The site on this HicB-like antitoxin posed a mixed chemical problem. Its strands presented acidic side chains, aromatic rings and backbone groups open to hydrogen bonding, beside a largely nonpolar helical patch. A nanobody had to cover the greasy surfaces without leaving polar groups stranded.

Target sequence: MVKQLILTTKIWKEGRWFVAYSPEFEVASQGKTKEEAEKNLKIAINLFLETAKKKGTLLQILKESGFIKEKNDWLMPSIIIFPFEVKV

Starting nanobody: QVQLQESGGGLVQAGSSLRLACAATGSIIRIIRMGWYRQAPGKQRGMVAIIRSDGSTKYADSVKGRFTISRDNAKNTVYLQMNSLKPEDTATYYCHARALSADSPDGFSQDYWGQGTQVTVSS

Backbone model:
Amino acid sequence: MVKQLILTTKIWKEGRWFVAYSPEFEVASQGKTKEEAEKNLKIAINLFLETAKKKGTLLQILKESGFIKEKNDWLMPSIIIFPFEVKV
Amino acid sequence: QVQLQESGGGLVQAGSSLRLACAATGSIIRIIRMGWYRQAPGKQRGMVAIIRSDGSTKYADSVKGRFTISRDNAKNTVYLQMNSLKPEDTATYYCHARALSADSPDGFSQDYWGQGTQVTVSS
């Protein structure tokens, strides 16, 4: 059974809104502050996962998101963040 | 809210091509992904092609190599180029978008659907 997932969040500003995005589940939220957007994203993710659990699709969604099941845990895919110099 | 307007459907002979377009309008903060689903009579609506905000795509196996999804970000418009059409492609094609709207009461992304455009492929 899934106990805890490690998820990534990308937050940026669109006009006067902060947008928070979950790449794993392709769910987004907005808020007037970073904190509000993140709070709303967590609510949206919980609703998404509860729906998937009730439909019996949760495990397939996790696999399609790149998680790998190891015994009783789900290992997140590797995430690499690196600097890249761009000539403009 | 967000409105989706499809165009480009019609009746064609097998082996022909069609290009569908879908424009998204409204109080859009961000489009997460757009795509095309189709439904033939008596069948469930199924994914045909999706394009995400990062440009990545996904296709149903039945259309790989024949259909191409593309996007014009400046116009919030996606296109579906359908080549080598088969009678099995006959369906109502629905545009789908997952998007953040400035008018969203819940403060998170929602799914929007167009009214559908008919594609009929005769043998």

All structures and changes in binding described here were computed, not measured. Residues are numbered sequentially along each chain, not by an antibody scheme. Substitutions were always in the nanobody, and each variant was compared with the parent sequence, the best design up to that point.

## L100H+A102L

In CDR3, L100 packed against target V19, A28 and S29, while A102 grazed target W17 and Q30. The variant was expected to bind far more weakly than the parent sequence. No reliable pose emerged. Polar histidine may have suited leucine's largely nonpolar niche poorly, though the added bulk at 102 could also have mattered.

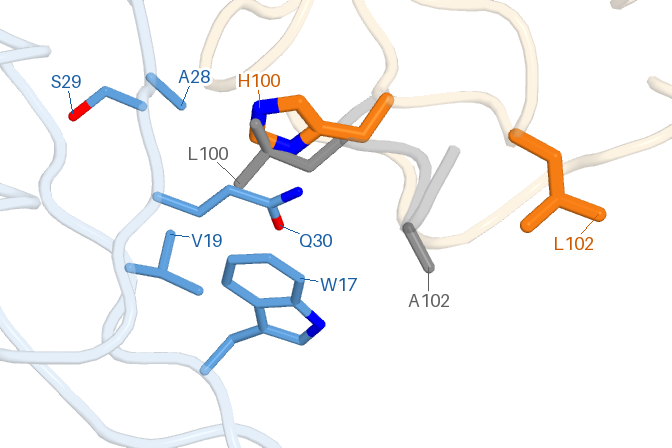
L100H+A102L near target W17, V19, A28, S29 and Q30, with old side chains gray, new ones orange and target residues blue. Each close-up shows one of several predicted models, with close polar atoms joined by dashes; only those that persist from model to model count as bonds in the text.

## I32A+S101Q+F108G

I32 in CDR1 lay against target Y21, E26 and A28. In CDR3, S101 made a backbone hydrogen bond to target Q30, and F108 covered target S29, A44 and L47. According to the model, these substitutions sharply decreased binding. The complex could not be placed confidently, plausibly because two hydrophobic anchors were stripped away together.

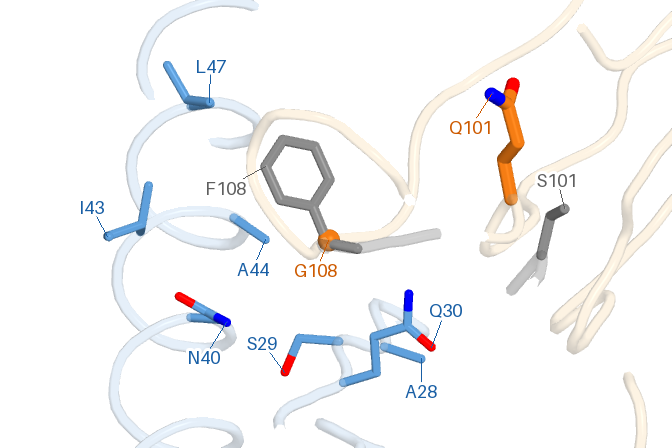
F108G and S101Q near target A28, S29, Q30, N40, I43, A44 and L47.

## L100R+F108A

L100 rested on the target's strands, and F108 reached its helical patch. Predicted binding went down. R100 gained a salt bridge to target E14 and a hydrogen bond to Q30, but A108 scarcely reached the target, and nanobody I29 lost its packing. The new polar contacts apparently could not repay the lost hydrophobic burial.

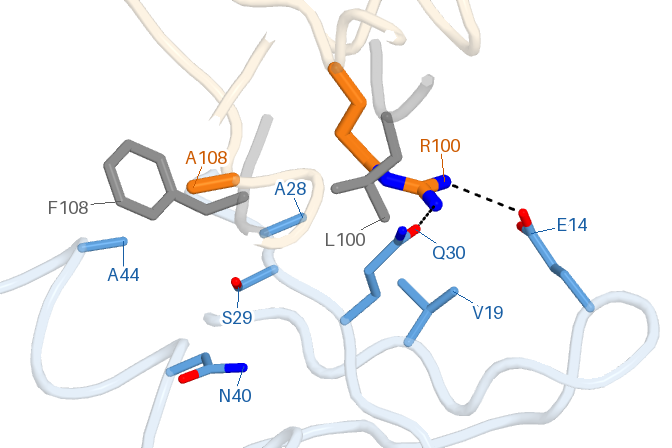
L100R+F108A near target E14, V19, A28, S29, Q30, N40 and A44.

## I29K+G107N

I29 in CDR1 touched target E14, W17 and Q30, whose backbone paired with CDR3's G107. Predicted affinity held roughly steady. Both new side chains hydrogen-bonded to target Q30, but nanobody L100 lost some packing and S101 its hydrogen bond. Gains and losses probably canceled.

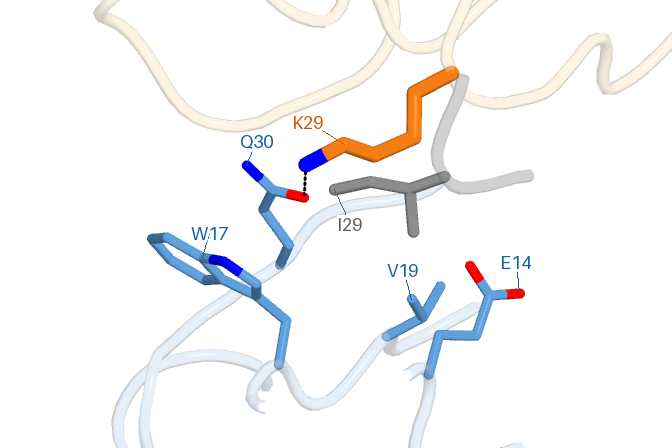
I29K near target E14, W17, V19 and Q30.

## R30S+A102P+F108I

R30 in CDR1 packed on target W12 and formed a salt bridge with E14. A102 was peripheral, and F108 contacted target S29, A44 and L47. This variant was flagged as probably tighter and became the parent sequence.

S30 lay against target E14, I108 settled on target I43 and A44, and nanobody D106 gained a backbone hydrogen bond to target N40. Isoleucine may have fitted the helix well, or proline, still barely in contact, may have stiffened the loop. Their contributions could not be separated.

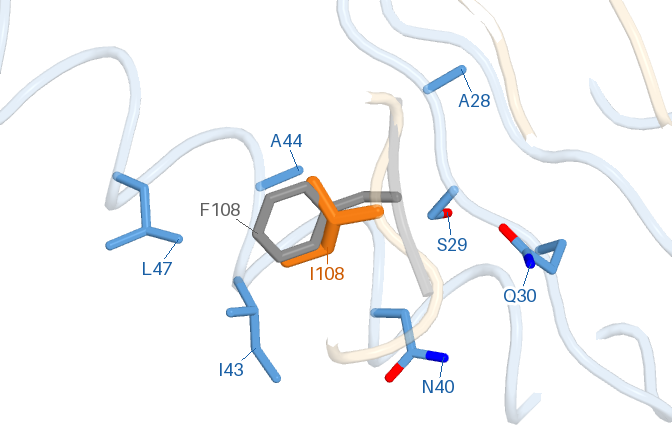
F108I near target A28, S29, Q30, N40, I43, A44 and L47.

## I32L+R33F

I32 now touched target Y21 and A28, and its neighbor R33 formed a salt bridge with target E26. The variant was expected to bind about as tightly as the parent sequence. L32 added contact with target V27, while F33 simply packed on E26. The bridge seemed dispensable, perhaps because nanobody R52 also paired with that glutamate.

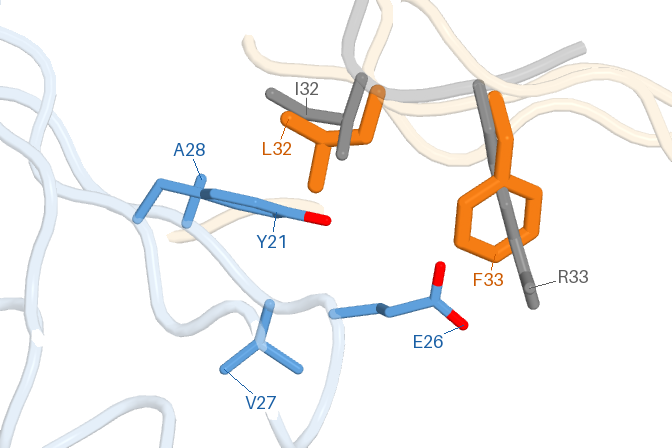
I32L+R33F near target Y21, E26, V27 and A28.

## I29F+R52K+G107I

I29 packed on target E14, W17 and Q30, R52 in CDR2 paired with target E26, and G107 bonded to the backbone of target Q30. In the model, binding fell steeply, and no trustworthy pose remained. Crowding at 29 or 107 was possible, as was the loss of arginine's broad hydrogen-bonding head.

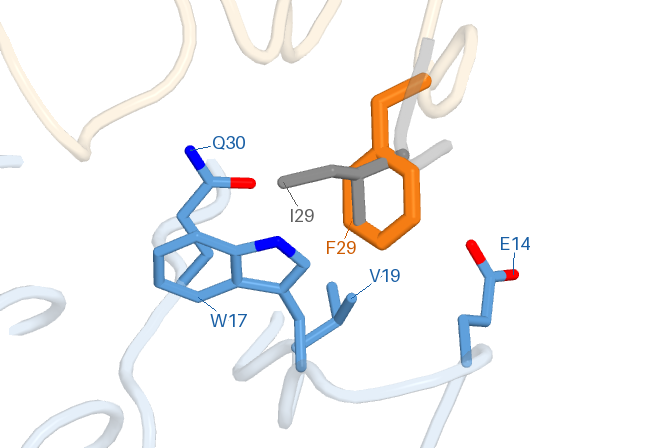
I29F near target E14, W17, V19 and Q30.

## I29V+S53R

I29 again sat against target E14, W17 and Q30, whereas S53 in CDR2 had no steady contact. Predicted binding went up, and both substitutions were carried forward. V29 kept only the contact with target W17. R53 packed on target W12 and formed a salt bridge with E14, restoring interactions once made by nanobody R30. Arginine can lie against an aromatic ring while pairing with a carboxylate, which plausibly helped here.

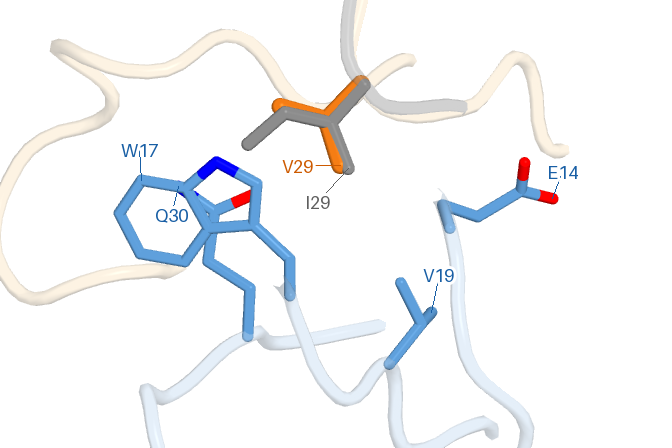
I29V near target E14, W17, V19 and Q30.

## R53S+I108F

R53 engaged target W12 and E14, and I108 covered target I43 and A44. With both reverted, predicted affinity decreased. S53 lost touch with the target, and nanobody D106 lost its bond to target N40. F108 spread over target N40, I43, A44 and L47, but that wider coverage apparently did not compensate.

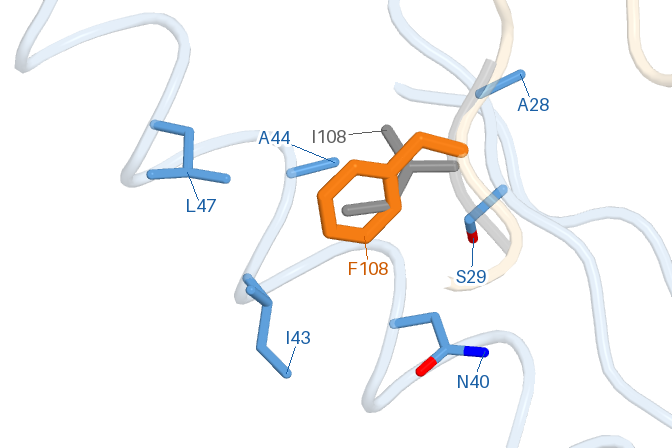
I108F near target A28, S29, N40, I43, A44 and L47.

## R33Y+R53V+L100Y

R33 and R53 paired with target E26 and E14 respectively, while L100 packed on target V19, A28, S29 and Q30. The variant was flagged as probably much looser than the parent sequence. It had no dependable pose. Removing two salt bridges while pushing a ring into leucine's niche may have been too much at once.

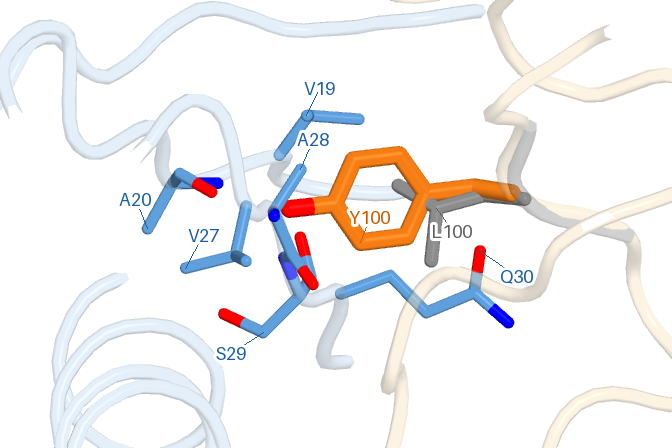
L100Y, laid onto the parent's pose, near target V19, A20, V27, A28, S29 and Q30.

## R98N+S104R

In CDR3, R98 hydrogen-bonded to the backbone of target E26, and S104 brushed target Q30. Binding was expected to be about as tight as before. N98 made no steady contact, and R104 stayed marginal. Nanobody R33 traded its salt bridge for a bond to that same backbone, perhaps covering the loss.

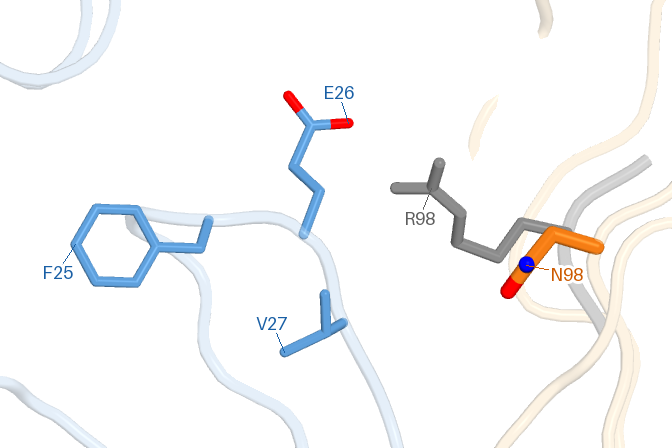
R98N near target F25, E26 and V27.

## P102W+I108V

P102 skimmed target W17 and Q30, and I108 packed on target I43 and A44. According to the model, these substitutions decreased binding. The new residues touched the same partners, so the contacts offered no clear explanation. Valine's smaller surface or the loss of proline's rigidity could have contributed.

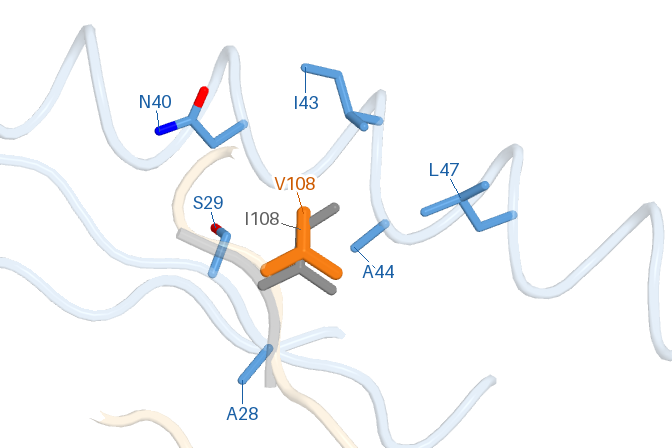
I108V near target A28, S29, N40, I43, A44 and L47.

## S30D+I32S+S109G

S30 lay against target E14, and I32 against target Y21 and A28. S109 in CDR3 packed on target A28 and bonded to its backbone through both main chain and side chain. Predicted binding dropped greatly.

D30 placed a negative charge beside target E14, whose salt bridge with nanobody R53 disappeared. S32 lost contact with target A28, while G109 kept only the main-chain bond. Charge repulsion and reduced packing at 32 were plausible causes.

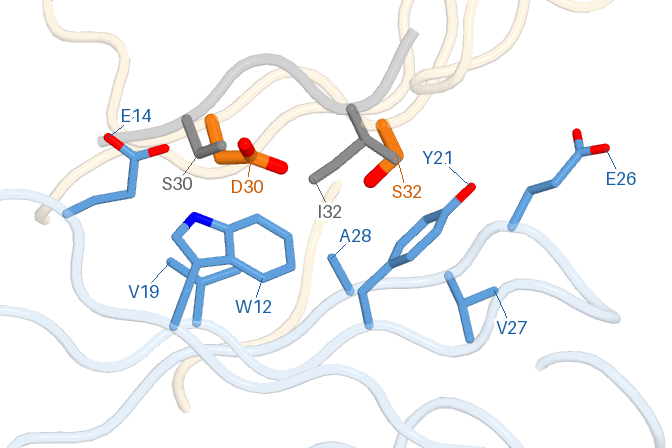
S30D and I32S near target W12, E14, V19, Y21, E26, V27 and A28.

## S104F+S109T

S104 barely reached target Q30, while S109 sat against target A28. Predicted affinity decreased. F104 found no substantial contact, and T109 kept serine's interactions. Nearby, nanobody D106 lost its bond to target N40 and I108 slipped off target I43, suggesting that added bulk had shifted the loop.

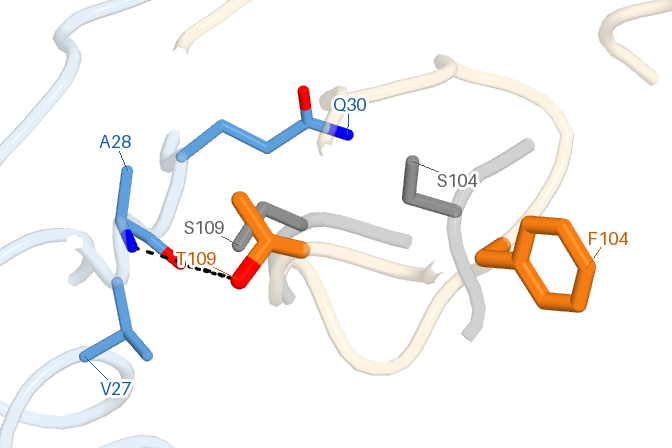
S104F+S109T near target V27, A28 and Q30.

## R98Y+S109G

R98 bonded to the backbone of target E26, and S109 to that of target A28. The variant was flagged as probably tighter and became the parent sequence.

Y98 packed on target V27 and A28 and hydrogen-bonded to the A28 backbone, while G109 retained the main-chain pairing. Glycine may have made room for tyrosine to take over serine's role with more buried surface, which would explain why it fared differently here than alongside S30D+I32S. Nanobody S30 also gained a hydrogen bond to target E14, and R33 switched from the charge of target E26 to its backbone.

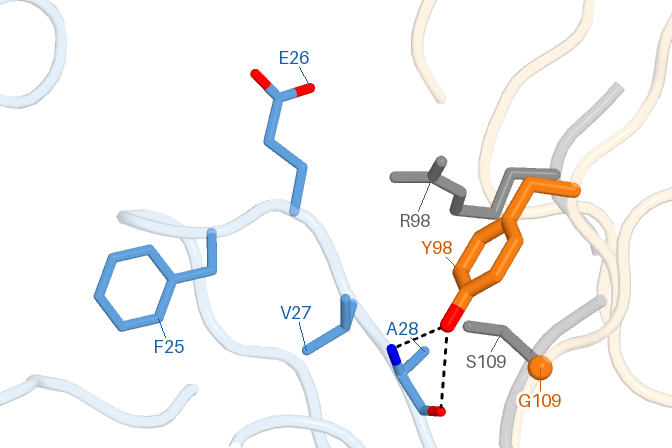
R98Y+S109G near target F25, E26, V27 and A28.

## D106Q+I108F

D106 made a backbone hydrogen bond to target N40, and I108 covered target I43 and A44. The variant was expected to bind about as tightly as the parent sequence, which was retained. Q106 preserved the bond, and F108 added target L47, while nanobody L100 lost target A28. Phenylalanine thus seemed acceptable, pointing to the missing arginine as the likelier problem in R53S+I108F.

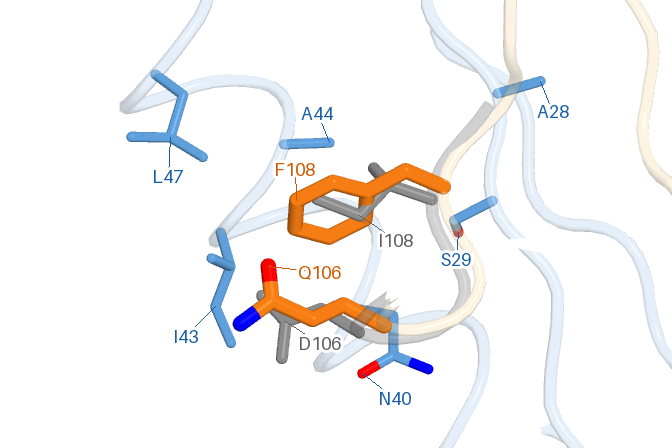
D106Q+I108F near target A28, S29, N40, I43, A44 and L47.

## The resulting design

The best design carried I29V+R30S+S53R+R98Y+A102P+F108I+S109G. It had a confidently modeled interface and was predicted to bind far more tightly than the starting nanobody.

Final sequence: QVQLQESGGGLVQAGSSLRLACAATGSIVSIIRMGWYRQAPGKQRGMVAIIRRDGSTKYADSVKGRFTISRDNAKNTVYLQMNSLKPEDTATYYCHAYALSPDSPDGIGQDYWGQGTQVTVSS

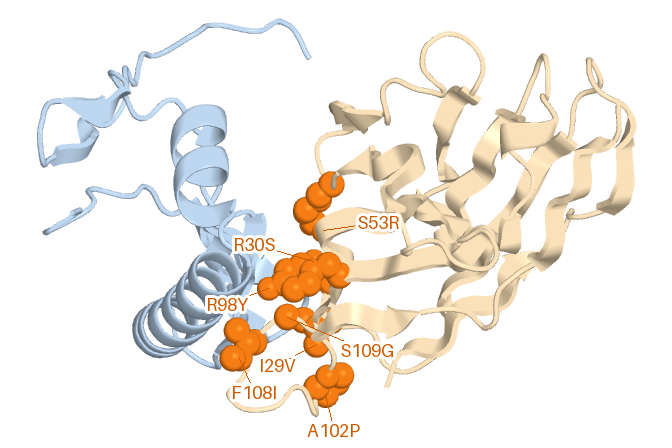
The whole final complex, with the target pale blue, the nanobody pale orange and side chains that differ from the start as orange spheres.

The predictions favored a CDR3 that paired with the target's backbone at A28 and Q30, through glycines at 109 and 107, with hydrophobic packing around those bonds. That meant leucine at 100 over target V19 and A28, isoleucine or phenylalanine at 108 against the helix, and tyrosine at 98 together with glycine at 109. In CDR1, isoleucine or leucine at 32 suited target Y21 and A28. The target's glutamates were best served by arginines at 52 and 53, with a small neutral serine at 30 beside target E14.

The predictions argued against an acid at 30, shrinking 32 or 108, replacing L100, and adding large aromatics at the peripheral positions 102 and 104. Because substitutions always came in groups, these preferences remained inferences from combinations.